# Interface edits in a minibinder against an ESAT-6-like protein

The target was an ESAT-6-like protein from Eubacteriales.

Target sequence: MNIKVDLTQLGETIKVYDTAVNDIKTAFSDLDSAINTLKSTDWKSGASRQYFSTYDDSWKQNMIRQQEILEHLKSCLEYARTEYEAVYGKVNTLGQNI

Starting binder sequence: SEEALEKVEEATDDFFDLVEKQLKKLMKAVEDDGSGDEAEVLEALSKINAKAKKFERKQLKKLKEAMEEE

This is the structural model for those sequences.
């Protein structure tokens, strides 16, 4: 019971990660589109050019990196789930054969 | 244009509010299954996100002020 409940909880946590990453990617894509639309207007000022340079060179990359970290954390949980399933399957089989 | 800048402001608020909401959900889910190391990383990301939100809002305020002085 506890083994099955723990694996079920881990599976649900992985689903929460997957939904969160996809929603964050969509929201960031919408933000990036809005910034690119602003960039495409005829408005040219020192302030706007500095803003776009900071976005392109730093800020955007930092947001992408945050998304990559979340995907990595999800992958760690997926790896752990696979390891637990393999171990618990072997233990349960041995227990039944006794 | 002013309309395009307003859409950037709206999308910025939507993005950072979503990130904060999702990081809180993830921290709770990870702590419920006992993954303490991942919860610490998520908390660090939440603090970074809060700082990034303040930075971006400050940058957008400067941009809006520059637009109004054209």
């Amino acid at each position: 019971m506890n083994i099955k409940v723990d694996l079920t909880q881990l599976g649900e946590t992985i689903k929460v990660y997957d939904t969160a990453v996809n929603d964050i990617k969509t929201a960031f894509s919408d933000l990036d589109s809005a910034i690119n639309t602003l960039k495409s207007t005829d408005w040219k000022s020192g302030a706007s050019r500095q803003y776009f340079s900071t976005y392109d060179d730093s800020w955007k990359q930092n947001m992408i990196r945050q998304q990559e970290i979340l995907e990595h954390l999800k992958s760690c949980l997926e790896y752990a789930r696979t390891e637990y399933e393999a171990v618990y399957g072997k233990v349960n089989t041995l227990g039944q054969n006794i | 244009s002013e309309e395009a800048l307003e859409k950037v402001e709206e999308a910025t608020d939507d993005f950072f509010d979503l990130v904060e909401k999702q990081l809180k959900k993830l921290m709770k889910a990870v702590e419920d299954d006992g993954s303490g190391d991942e919860a610490e990383v998520l908390e660090a990301l939440s603090k970074i996100n809060a700082k990034a939100k303040k930075f971006e809002r400050k940058q957008l305020k400067k941009l809006k002020e520059a637009m109004e002085e054209e």

All structures and binding outcomes described here were computed rather than measured.

## The helical faces from target Tyr17 to Tyr51

When Gln22 to Met and Leu60 to Tyr were introduced into the starting binder, the first baseline, predicted binding held steady. Met22 in helix 1 lay against target Ala20 and Ile24, as glutamine had, while Tyr60 in helix 2 largely gave up the leucine's contact with target Tyr51. Neither edit was kept.

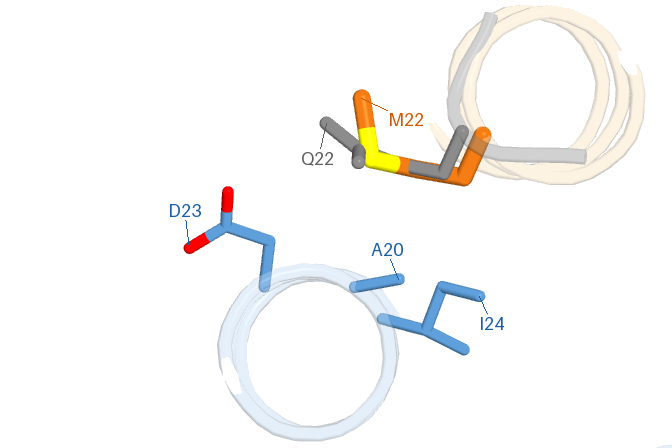
Gln22 to Met (old side chain gray, new orange) beside target Ala20, Asp23 and Ile24 (blue). Only one of the repeated predictions is pictured each time, with dashes for its possible hydrogen bonds; the text goes by what most predictions agree on, which may be fewer bonds.

Leu26 to Trp and Glu38 to Leu were evaluated next, and the variant was predicted to bind far more loosely than the baseline. Trp26 stayed on target Tyr17 but left Val16 and Ala20 for Leu73. Leu38 lost the glutamate's hydrogen bond to target Tyr17 and most of its contact with Leu73 and Leu77. Nearby binder residues also lost contacts, suggesting crowding by the indole, although the edits were not separated. Both were discarded.

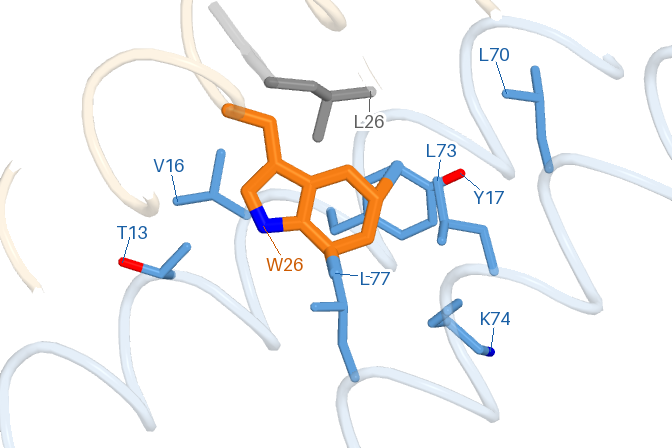
Leu26 to Trp among target Val16, Tyr17, Leu70 and Leu73.

With Phe15 to Leu and Leu63 to Phe, binding was expected to be far poorer. In the baseline, Phe15 met target Ala27, Phe28, Leu31 and Met63, and binder Leu63 met target Trp43, Ala47, Ser48 and Tyr51. The variant could not be placed reliably on the target, so no new contacts could explain the loss. The baseline stood.

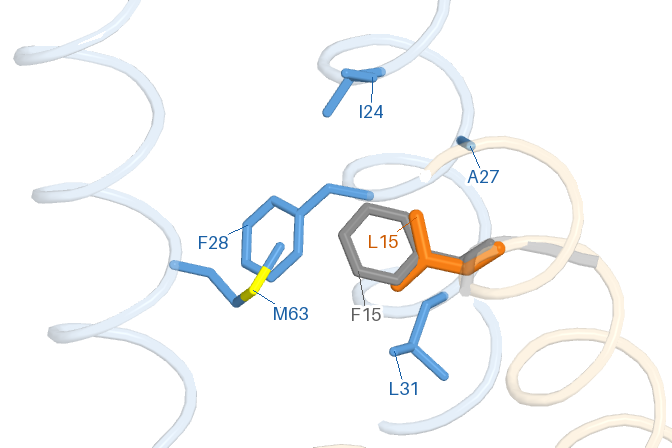
Phe15 to Leu beside target Ala27, Phe28, Leu31 and Met63.

According to the prediction, Ala29 to Lys and Gln59 to Thr made the binder no better or worse at holding the target. Where alanine had only grazed target Thr13, Lys29 rested on it and formed a hydrogen bond to target Gln9 and a salt bridge with Glu12. Thr59 kept the contact with target Tyr51. Losses elsewhere, including the bond from binder Glu38 to target Tyr17, may have offset the gains. The edits were dropped.

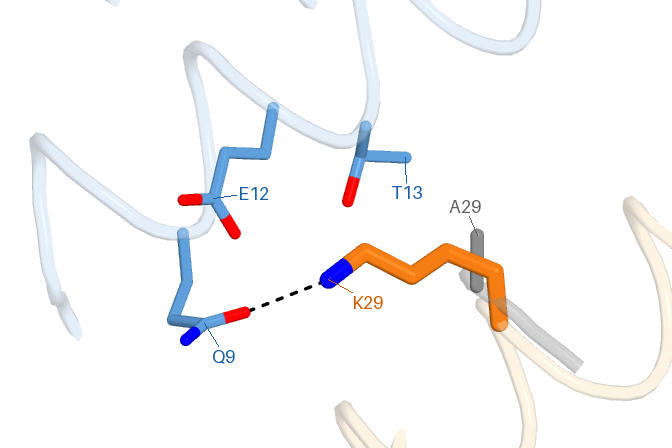
Ala29 to Lys near target Gln9, Glu12 and Thr13.

When Glu56 to Val and Leu63 to Arg were introduced, predicted binding declined sharply, and no dependable model of the complex emerged. Valine could not supply the hydrogen bond that Glu56 had made to target Tyr51, and arginine would bring a charge to the leucine's largely nonpolar site. Either might have been responsible, and neither was kept.

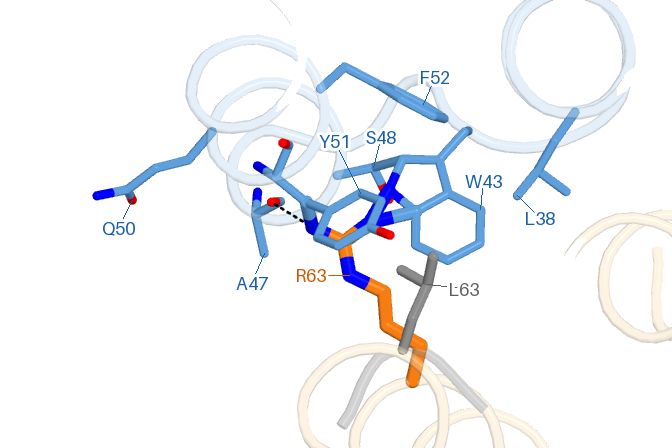
Leu63 to Arg among target Leu38, Trp43, Tyr51 and Phe52.

## Along helix 1

The next variant carried Thr12 to Ala and Asp33 to Ile, and it was predicted to be a tighter binder than the baseline. Position 12 remained on the fringe of target Leu31. Ile33 exchanged the aspartate's hydrogen bond to target Thr13 for packing against Gln9, Thr13 and Leu77. Covering that patch with a nonpolar side chain plausibly helped, as might alanine's preference for helices. The pair entered the baseline.

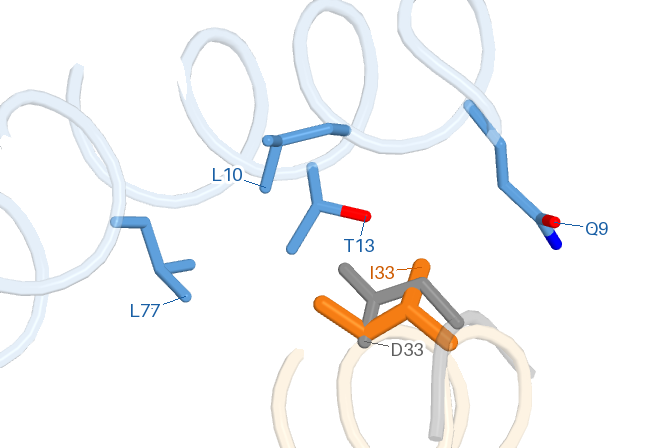
Asp33 to Ile beside target Gln9, Leu10, Thr13 and Leu77.

With Ala4 to Tyr and Lys25 to Val, binding was expected to be much poorer. Tyr4 extended the alanine's contact with target Leu38 to Thr37 and Thr41, while position 25 still only brushed target Val16. At the distant end of the interface, binder Ile33 lost target Thr13 and Leu77, and binder Glu38 lost its hydrogen bond. The bulky ring may have shifted the whole binder. Both edits were rejected.

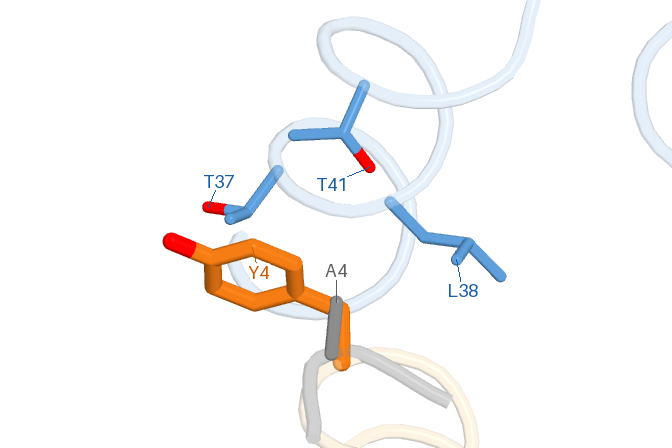
Ala4 to Tyr near target Thr37, Leu38 and Thr41.

By prediction, Gln22 to Lys left the binder's hold on the target about the same. Lys22 preserved the contacts with target Ala20 and Ile24 and added a salt bridge to Asp23. Such pairs often gain little at a surface, where water competes for both charges. The edit was not retained.

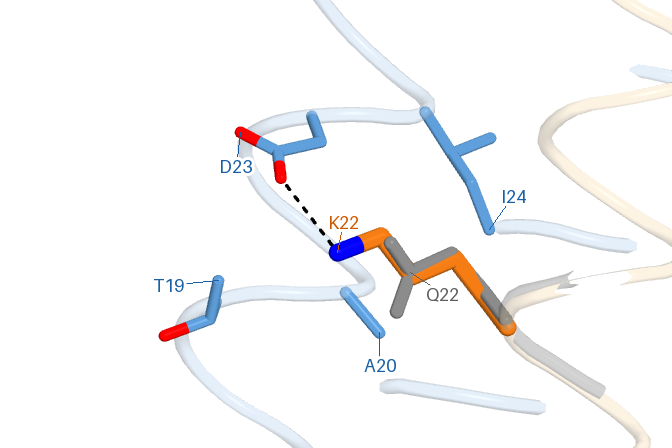
Gln22 to Lys beside target Ala20, Asp23 and Ile24.

## The C-terminal half of helix 2

When Ala52 to Gln was introduced alone, predicted binding improved, and the variant became the baseline. Alanine had scarcely reached target Met63, and glutamine made only glancing contact with Asn62 and Met63, so local contacts did not explain the gain. Elsewhere, binder Phe16 regained target Trp59, and binder Glu70 recovered a hydrogen bond to target Trp43.

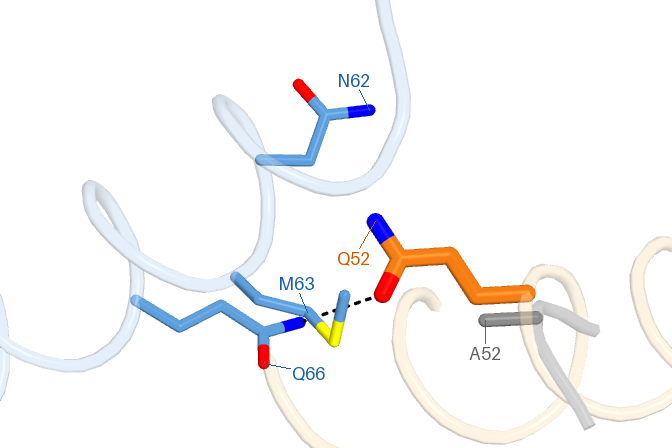
Ala52 to Gln near target Asn62, Met63 and Gln66.

Phe55 to Asp and Leu63 to Phe were evaluated together, and the result was modelled as a tighter binder. Position 55 moved from target Thr54 to Trp59. Phe63 kept target Trp43, Ser48 and Tyr51, left Ala47 and reached Leu38 and Phe52, consistent with a larger ring filling an aromatic pocket. Binder Gln52 also gained a hydrogen bond to target Asn62. Both edits were carried forward, and neither could be credited alone. The tolerance of Phe63 here pointed to Leu15 as the earlier liability, although the backgrounds differed.

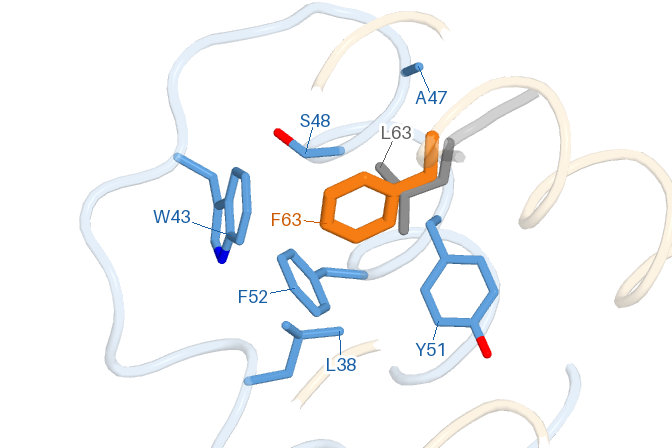
Leu63 to Phe among target Leu38, Trp43, Ser48, Tyr51 and Phe52.

With Gln59 to Met, binding was expected to be comparable. Glutamine had hydrogen-bonded to target Thr54 and the backbone of Tyr51. Methionine lost those bonds but still lay against target Tyr51, Thr54 and Trp59 and added Gln50, perhaps an even trade. Gln59 stayed.

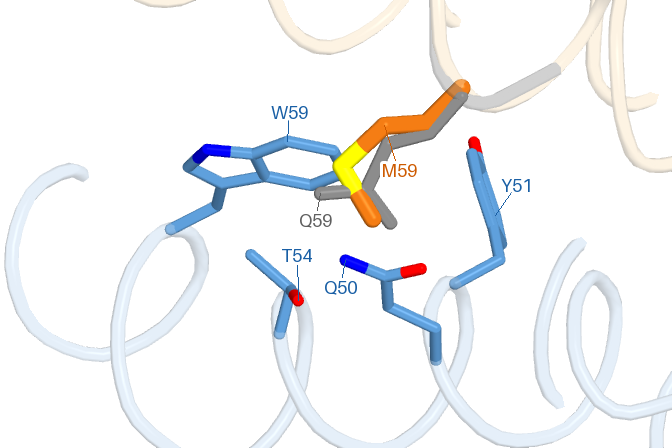
Gln59 to Met beside target Gln50, Tyr51, Thr54 and Trp59.

## Helix 1 and the two ends of the interface

According to the prediction, Ala4 to Val and Glu70 to Gln neither strengthened nor weakened the binder's hold. Val4 kept target Leu38 and added Thr37, suggesting room for modest growth. Position 70, in the terminal loop, swapped marginal contact with target Trp43 and Ser45 for equally marginal contact with Lys44. The baseline was unchanged.

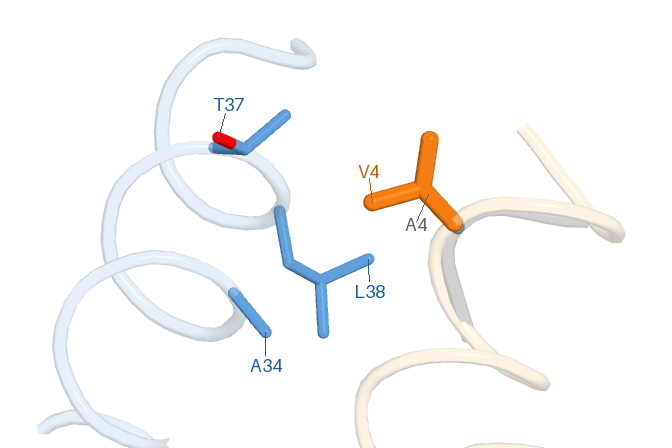
Ala4 to Val near target Ala34, Thr37 and Leu38.

When Leu26 to Ile and Val30 to Ser were introduced, predicted binding stayed level. Ile26 kept target Tyr17 and traded Val16 for Ala20. Ser30 replaced the valine's packing against target Tyr17 with a hydrogen bond, and tyrosine, with its ring and hydroxyl, apparently accepted either partner. Neither edit was adopted.

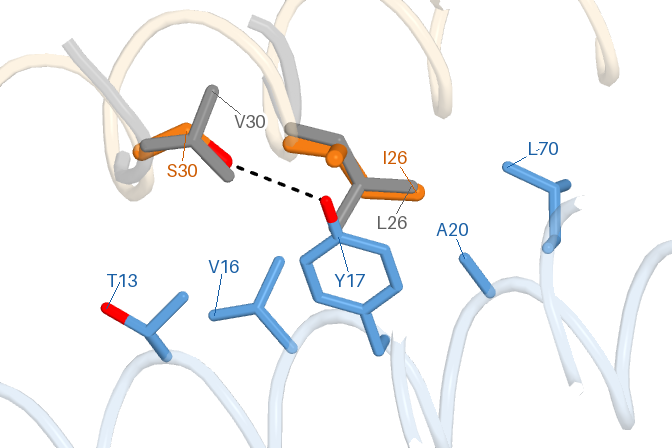
Leu26 to Ile and Val30 to Ser beside target Thr13, Val16, Tyr17 and Ala20.

Val8 to Ala was evaluated alone, and the variant was predicted to bind about as tightly as the baseline. Valine had touched target Ala34, Ile35, Leu38 and Tyr51, whereas alanine reached only Ala34. The contacts did not explain this tolerance. Val8 remained.

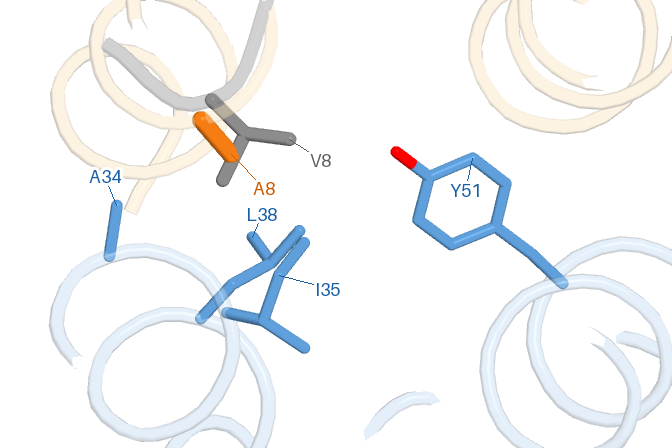
Val8 to Ala among target Ala34, Ile35, Leu38 and Tyr51.

With Ala11 to Val and Glu38 to Trp, binding was expected to be poorer. Val11 added target Asp30 and Ala34 to its contact with Leu31. Trp38 kept target Leu73 and Leu77 and gained Cys76, but forfeited the hydrogen bond to Tyr17. Binder Phe15 and Leu18 both lost target Ile24, so the added bulk may have disturbed the central packing. The pair was discarded.

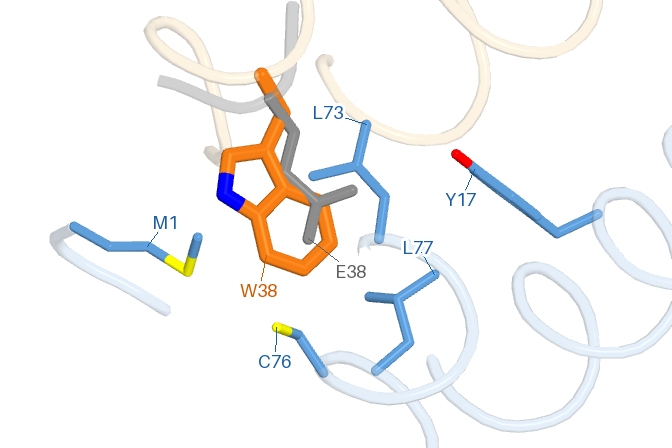
Glu38 to Trp near target Tyr17, Leu73, Cys76 and Leu77.

By prediction, Leu5 to Ile and Phe15 to Trp made the binder no better or worse at holding the target. Ile5 settled against target Leu38, which leucine had only skimmed. Trp15 met the same target residues as phenylalanine (Ile24, Ala27, Phe28, Leu31 and Met63), suggesting that this hydrophobic site accepted either ring. Neither edit was kept.

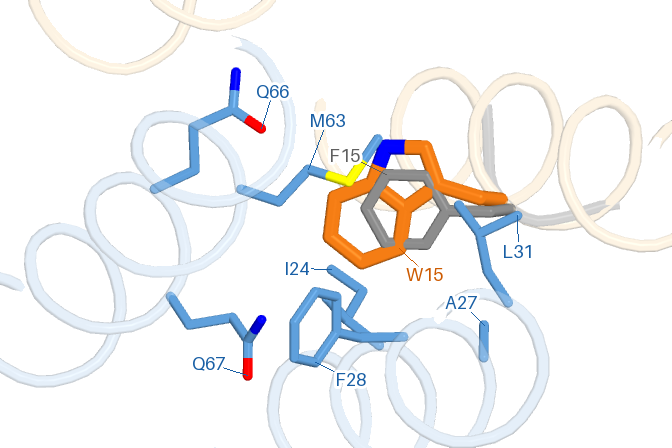
Phe15 to Trp among target Ile24, Ala27, Phe28, Leu31 and Met63.

## The whole interface

The best design combined Thr12 to Ala, Asp33 to Ile, Ala52 to Gln, Phe55 to Asp and Leu63 to Phe. It was predicted to bind far better than the start, and its interface was modelled with confidence.

Final binder sequence: SEEALEKVEEAADDFFDLVEKQLKKLMKAVEDIGSGDEAEVLEALSKINAKQKKDERKQLKKFKEAMEEE

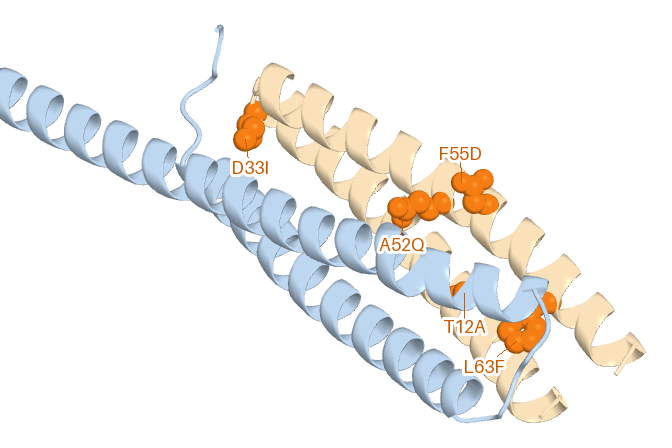
The final complex, with the target pale blue, the binder pale orange and side chains that differ from the start as orange spheres.

The predictions favored a long nonpolar face with two aromatic anchors: Phe or Trp at binder position 15, against target Phe28 and Leu31, and Phe at binder position 63, among target Trp43, Tyr51 and Phe52. Aliphatic side chains suited binder positions 26 and 33, while the unedited Val41, Leu42 and Leu45 covered target Ile69, Leu70 and Leu73. The favored design also paired binder Glu38 with target Tyr17, binder Gln52 with target Asn62, and binder Glu56 with target Tyr51 through hydrogen bonds. Only Gln52 was shown to improve predicted binding alone, since Ala12 came with Ile33 and Asp55 with Phe63.

The predictions disfavored variants with Tyr4, Trp26, Leu15, Val56 with Arg63, or a hydrophobic replacement for Glu38 in the binder, though each was tested within a pair of edits. Binder positions 8, 22 and 59 tolerated change, and neither new salt bridges nor extra contacts reliably improved predicted binding.